# Reshaping a minibinder for Fowlpox virus Holliday junction resolvase

Our target is the Holliday junction resolvase of Fowlpox virus.

Target sequence: MIICSVDIGIKNPAYAIFNYDNTSNTIKLIAIEKSDWTKNWERSVARDLTRYNPDVVILEKQGFKSPNSKIIYFIKGFFYNSNTKVIVRNPTFKGGSYRNRKKQSIDVFIQKISEYTDYKNDILNKYTKLDDIADSFNLGLSYMESLLKKCKISKD

Starting binder sequence: QLSPDQIHERMLDIMARSGASREGKQLFFRYLRRVQRAPNLDEAEAVLRQFERDMDALVPREAAEAQQ

Predicted starting complex, target first:
Amino acid sequence: MIICSVDIGIKNPAYAIFNYDNTSNTIKLIAIEKSDWTKNWERSVARDLTRYNPDVVILEKQGFKSPNSKIIYFIKGFFYNSNTKVIVRNPTFKGGSYRNRKKQSIDVFIQKISEYTDYKNDILNKYTKLDDIADSFNLGLSYMESLLKKCKISKD
Amino acid sequence: QLSPDQIHERMLDIMARSGASREGKQLFFRYLRRVQRAPNLDEAEAVLRQFERDMDALVPREAAEAQQ
């Protein structure tokens, strides 16, 4: 199962691509990238989110008046009646200040990424600012961890 | 010869010819899967050309007649 988790933004969107094997319950990070949606943002969103033909697209819930709400609405409409499911989740990190949540996201990303890829140093060296890719990574990992919890509960 | 990224970009441009209609998107997702399953770039490009033909058959002819 291919999962695409998205940190939404116009200038600095990011997405993480995972392979979740539900037979072995293994998680692999296939790709993690920053993008730029300032030019023809609907086409750019469609390009980025169809590149790996995901089974699931994970988005973070936005506030009612968020400027990102149009992007969520577009993504939901774009994948409507496709084989790709769009799932909106609550934020991964709660409480504290915005800066503290961003620091926590980066710290967790750096701590955990080696479990899912051999290319940690290449990824960390490619980007000066890690907050967007860390947010996309943690959003996807949180979803897959919720799937693993459901699997454990169903066992006798 | 087109790269995998160029093939993907062309597919997006072709889908846009239908104004990203429901039918146009369904055709796009069908051919996207076929491109991914192609064993080489020559066959992926052949799939892209068939997608373009099927999309051209979907789009109304009024625009083509206006260009005459």

All structures and binding effects here are computed predictions, so experiments might show something different.

## Variant 1: K25W/R33L

Assuming the binder acquires K25W/R33L, the complex is predicted to be far less stable. In the parent sequence, our best design so far, K25 on helix 2 hydrogen-bonds to the backbone of target G77 and rests against target F78. Binder R33 only grazes target N53 and N83. Both positive charges give way to hydrophobic groups, and no reliable pose emerges, so I can't divide the blame. We keep neither replacement.

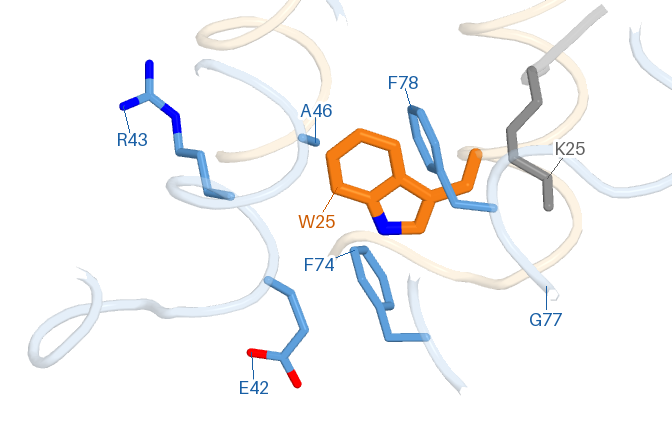
K25W with target E42, R43, A46, F74, G77 and F78; the old side chain is gray, the new one orange and the target's residues blue. In every panel, a dashed line is a polar contact in that particular model; the description keeps to bonds found in a majority of the models.

## Variant 2: K25T

Following K25T, predicted binding is reduced. Threonine still touches target F78 but loses the hydrogen bond to target G77, presumably because it lacks lysine's reach. New packing of binder R22 and Q26 against target N81, and binder F29 against target T50, apparently doesn't compensate. The lysine stays.

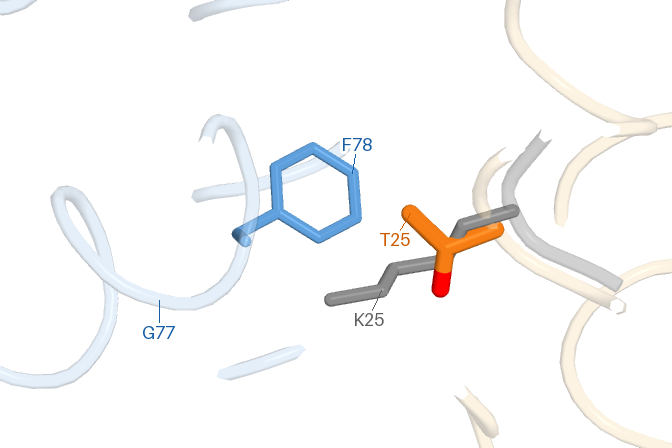
K25T with target G77 and F78.

## Variant 3: F29W

Here's my read on F29W: probably a large loss in predicted affinity. Binder F29 nestles against target F78, F79 and S82, a largely aromatic patch. Tryptophan is aromatic too, yet the binder now finds no convincing placement. I suspect the larger ring system is too bulky here, and we leave it behind.

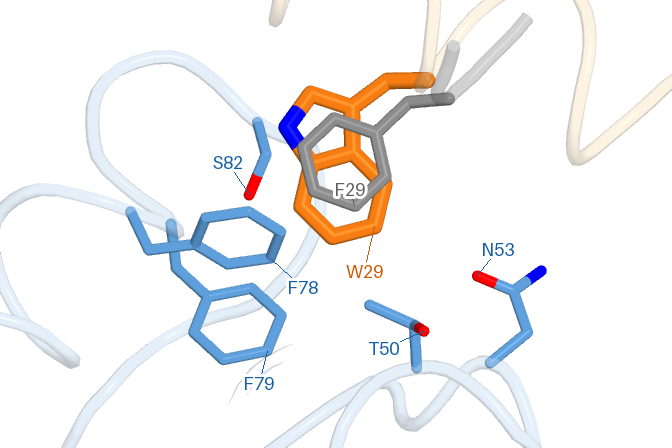
F29W with target T50, N53, F78, F79 and S82.

## Variant 4: F28D

The computed binding verdict on F28D: greatly worsened. Binder F28 lies against target T50, and with aspartate the bound arrangement becomes uncertain. A likely reason is that we remove a hydrophobic ring and put a charge where water may have trouble reaching it. We keep the phenylalanine.

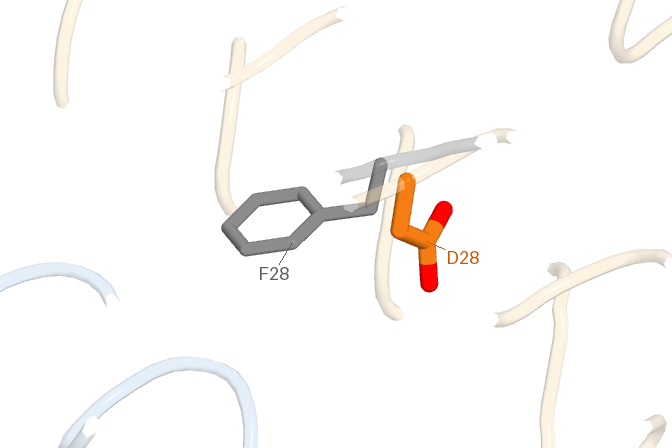
F28D, with the old binder laid onto the new pose and no target residue close enough to draw.

## Variant 5: K25R/F29W

For K25R/F29W, the predicted change in binding is a large decrease. The parent sequence uses K25 to reach target G77 and F78, and F29 to cover target F78, F79 and S82. The variant has no trustworthy pose. Since F29W does similar damage alone, it could explain the result, and we learn little about arginine. Both are dropped.

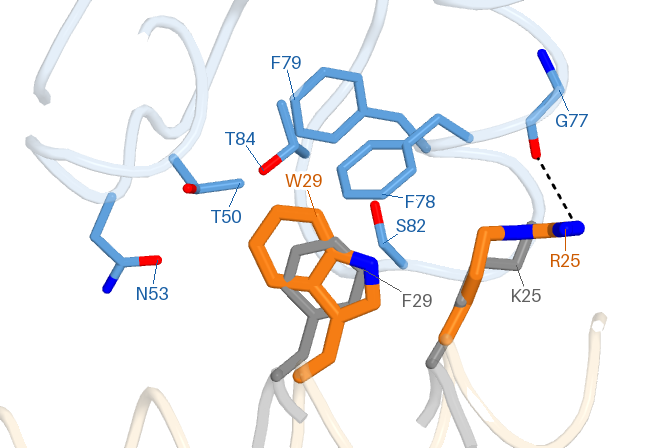
K25R/F29W with target T50, N53, G77, F78, F79, S82 and T84.

## Variant 6: D5Q/H8K

There is reason to expect that D5Q/H8K makes binding much weaker. On helix 1, binder D5 forms a salt bridge with target R51, while binder H8 sits against target R47 and R51 and hydrogen-bonds to target T50. Afterward, the binder can't be placed reliably. Removing a negative charge and adding a positive one beside arginines is plausibly unfavorable, although the effects aren't separated. The parent sequence stands.

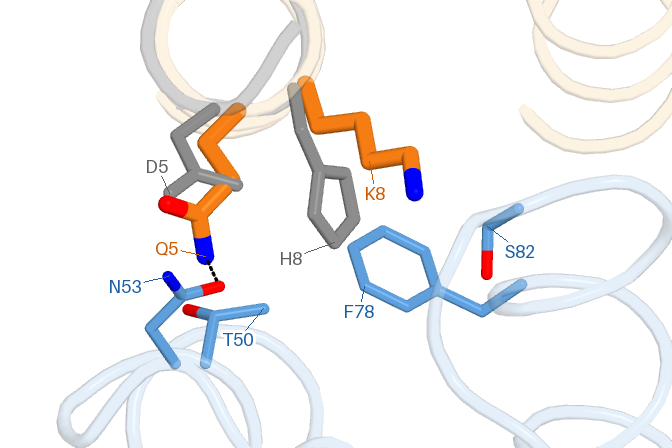
D5Q/H8K with target T50, N53, F78 and S82, the old binder laid onto the new pose.

## Variant 7: Q36H/D54E

If the binder takes on Q36H/D54E, the modelled complex is about as stable as before. Binder Q36 touches and hydrogen-bonds to target N53, whereas H36 meets target K70 in a different pose. Binder position 54, on helix 3, makes no lasting contact either way. Notice that similar outcomes can hide different geometries. We adopt neither replacement.

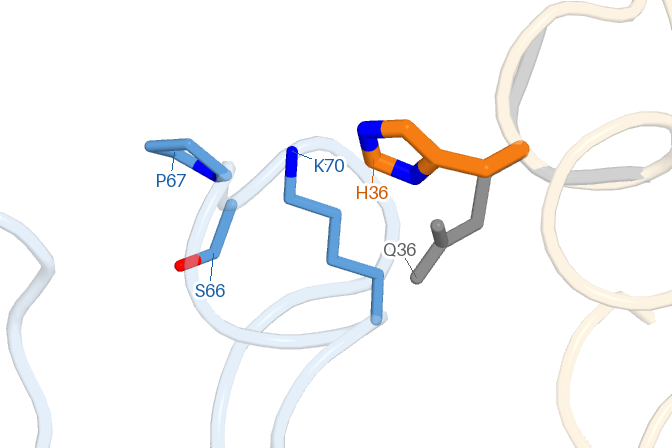
Q36H with target S66, P67 and K70, the old binder laid onto the new pose.

## Variant 8: M15W/R33T

Following M15W/R33T, predicted binding is essentially unaltered. Binder W15 keeps methionine's contact with target F78 and also reaches target A46, while binder T33 merely brushes target N53. Binder H8 trades packing against target R47 for a hydrogen bond to its backbone, and binder K25 gains bonds to the backbone of target F78 and Y80. The added contacts bring no evident benefit, so we stay with the parent sequence.

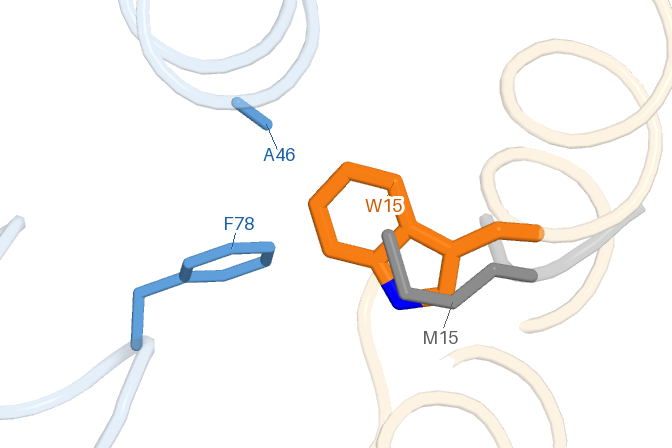
M15W with target A46 and F78.

## Variant 9: Q36Y

My read on Q36Y is a probable loss in computed affinity. The hydrogen bond to target N53 disappears, the pose changes, and the tyrosine leans on target K70. Perhaps the large ring fits poorly at the polar spot that glutamine occupies, though the shifted pose makes a local explanation uncertain. We set it aside.

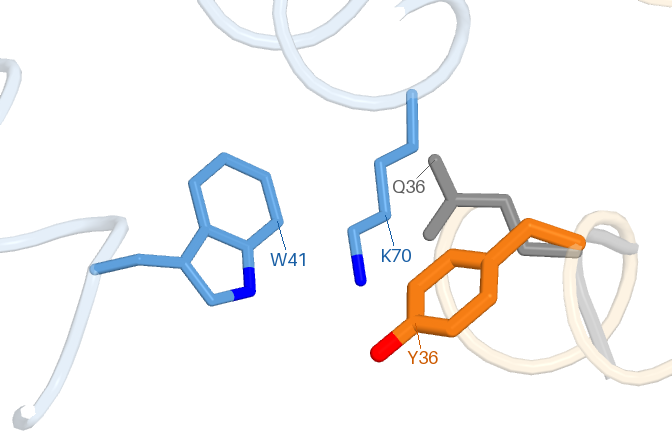
Q36Y with target W41 and K70, the old binder laid onto the new pose.

## Variant 10: F29N

The verdict on F29N is that predicted binding worsens sharply. We lose the ring that covers target F78, F79 and S82, and no dependable pose remains. My inference is that this parent sequence relies on the fit of phenylalanine, since both a larger aromatic and a smaller polar side chain fare badly. The parent sequence is unchanged.

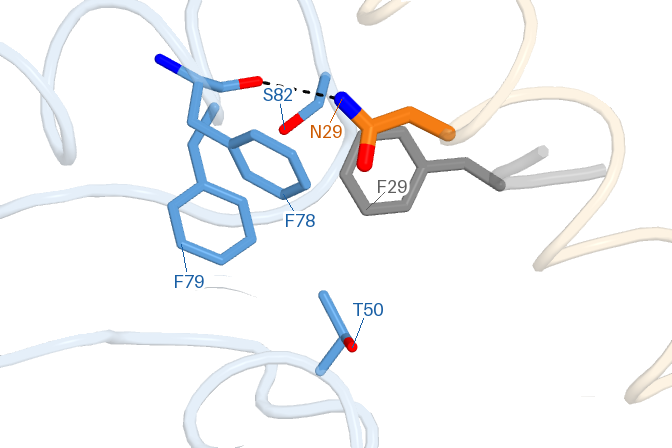
F29N with target T50, F78, F79 and S82.

## Variant 11: H8N/L12Y

For H8N/L12Y, the computed change in binding is a steep decrease. Binder H8 normally engages target R47, T50 and R51, and binder L12 fits against target R43, A46 and R47. With both replaced, the binder's position is unresolved. Tyrosine may crowd the leucine site, or asparagine may fail to match histidine's contacts; we can't tell which. Neither goes forward.

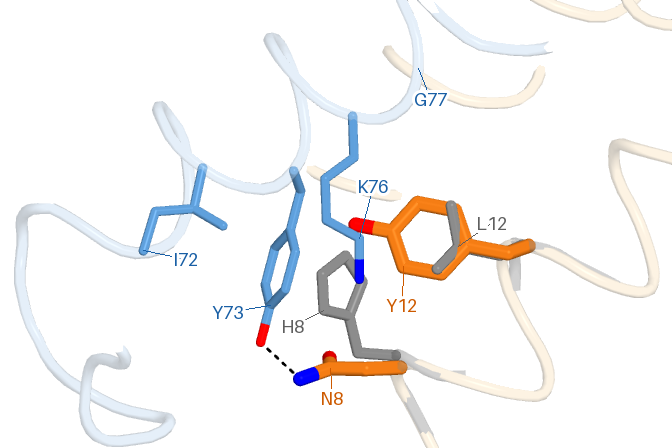
H8N/L12Y with target I72, Y73, K76 and G77, the old binder laid onto the new pose.

## Variant 12: D13W/R33Q

We have reason to expect much weaker binding from D13W/R33Q. Binder D13 forms a salt bridge with target R43, which tryptophan cannot do, while binder R33 hardly reaches target N53 and N83. There is no credible new pose to inspect. The lost charge pair is a plausible cause, but D13W isn't tested alone. We discard both.

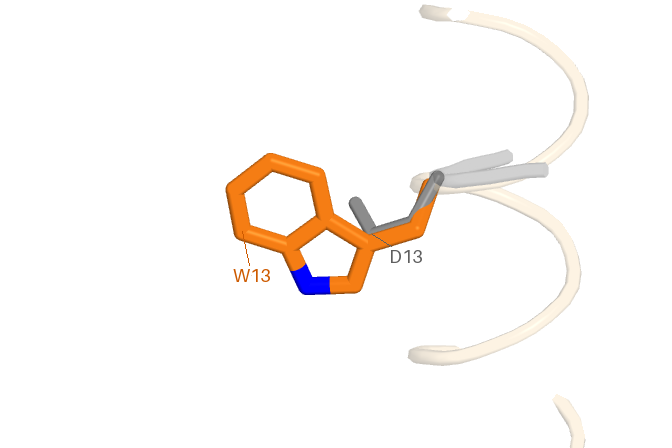
D13W, with the old binder laid onto the new pose and no target residue close enough to draw.

## Variant 13: A20F/L32N

Assuming the binder acquires A20F/L32N, the complex is predicted to be far more stable. Where binder L32 presses against target T50 and N53, N32 hydrogen-bonds to the T50 backbone. Binder Q36 gives up a hydrogen bond to target N53 and gains bonds to the backbone of target T50 and R51. Binder H8 gains one to the backbone of target R47.

Binder position 20, in a loop, has no persistent contact before or after. Satisfying exposed backbone groups near the end of the target helix may explain the gain, but neither replacement is isolated. This variant becomes the parent sequence.

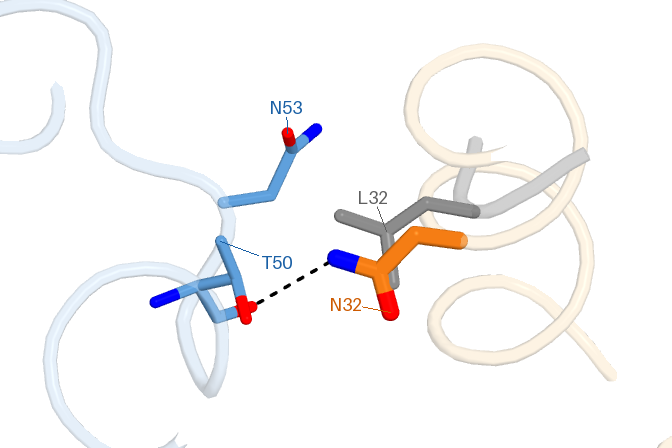
L32N with target T50 and N53.

## Variant 14: F29N/Q36H

The predicted binding verdict on F29N/Q36H: improved. Binder N29 loses phenylalanine's contact with target F79, keeps target F78 and S82, and hydrogen-bonds to the F78 backbone. Binder Q36 bonds to the backbone of target T50, R51 and N53 and touches target Y52; H36 keeps the R51 bond and rests on N53. Elsewhere, binder F28 reaches target F78, binder R33 meets target N83, and binder K25 loses its bond to target G77.

Remember that F29N is very damaging in variant 10, and Q36H belongs to a neutral pair in variant 7. Perhaps A20F/L32N seats helix 2 so that these polar groups find partners, or perhaps the two new residues help each other. We carry both forward.

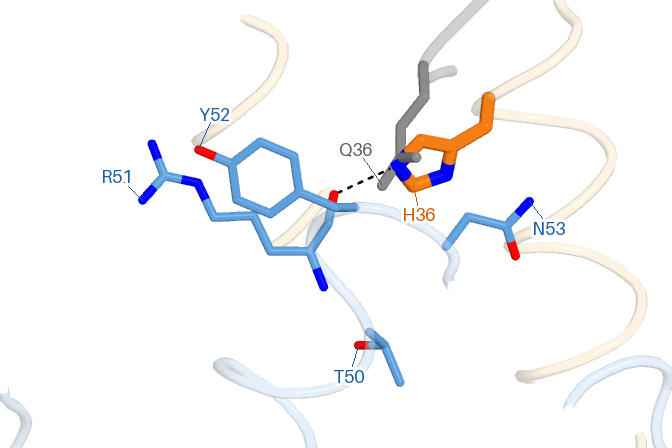
Q36H with target T50, R51, Y52 and N53.

## Variant 15: M15I

Here's my read on M15I: probably a slight gain in predicted affinity. Isoleucine contacts target F78 just as methionine does. The differences appear elsewhere, as binder F20 settles against target F78 and binder K25 against target F74. The shorter, branched side chain may let its neighbors approach this aromatic patch. M15I joins the parent sequence.

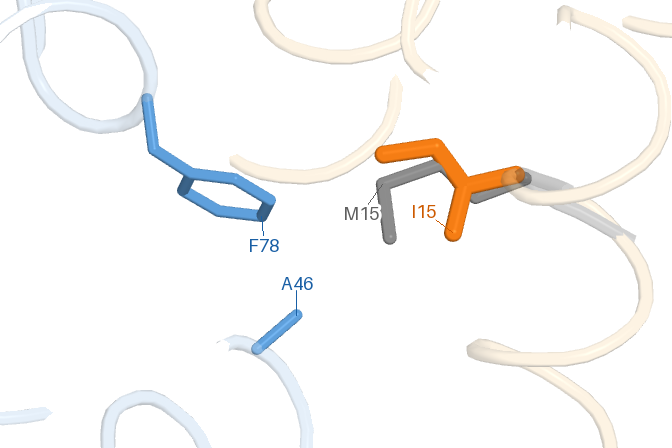
M15I with target A46 and F78.

## Variant 16: P4A/Q50E

The verdict on P4A/Q50E is that modelled binding holds steady. Neither binder position, 4 on helix 1 or 50 on helix 3, consistently touches the target before or after, which probably explains the result. Binder H36 picks up contact with target Y52, while binder K25 loses target F74. We keep neither replacement.

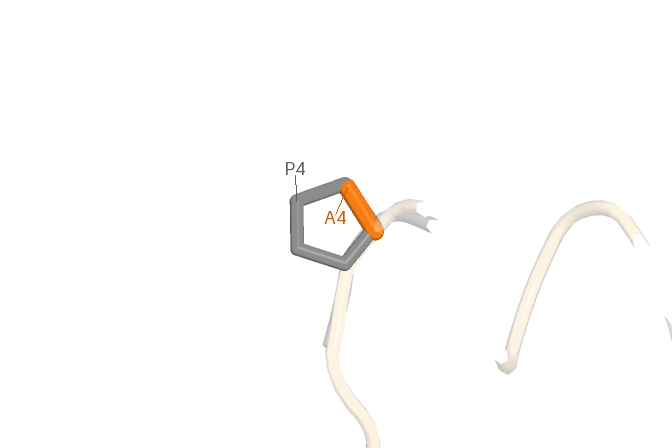
P4A, with no target residue close enough to draw.

## What this target wants from a binder

The best design overall is variant 15, carrying M15I/A20F/F29N/L32N/Q36H. It is predicted to bind far better than the starting design, with a confidently modelled interface.

Final binder sequence: QLSPDQIHERMLDIIARSGFSREGKQLFNRYNRRVHRAPNLDEAEAVLRQFERDMDALVPREAAEAQQ

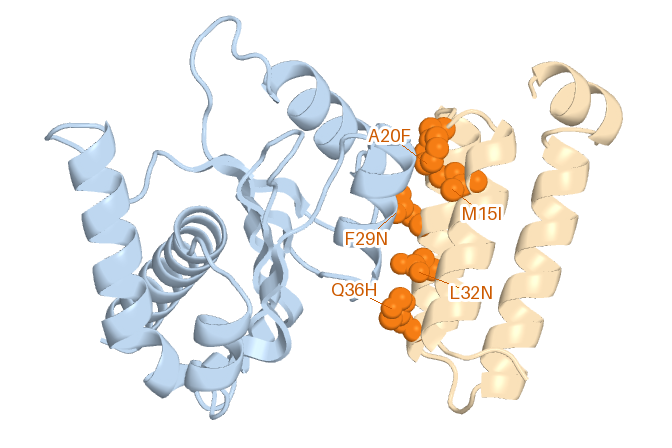
The whole final complex, with the target pale blue, the binder pale orange and side chains that differ from the start as orange spheres.

First, the predictions favor acidic side chains facing the target's arginines: binder D5 pairs with target R51, and binder E9 and D13 with target R43. Among them, binder H8 supplies a ring that hydrogen-bonds to target T50, and binder L12 offers aliphatic packing against target R43, A46 and R47.

Second, they favor hydrophobic cover around target F78, from binder I15, F20, F28 and the long side chain of K25. In the final complex, binder F20 also reaches target E42, R43 and F74.

Third, they favor polar groups on helix 2 that bond to the target's backbone: binder N29 to F78, N32 to T50 and H36 to R51. Binder R33 adds a hydrogen bond to target N83. Context matters here, because binder N29 is favored only in company with other replacements.

Finally, the predictions argue against threonine at binder position 25, aspartate at 28, tryptophan at 29 and tyrosine at 36, at least in the starting background. They also disfavor the paired replacements that disturb the salt bridges and close packing of helix 1.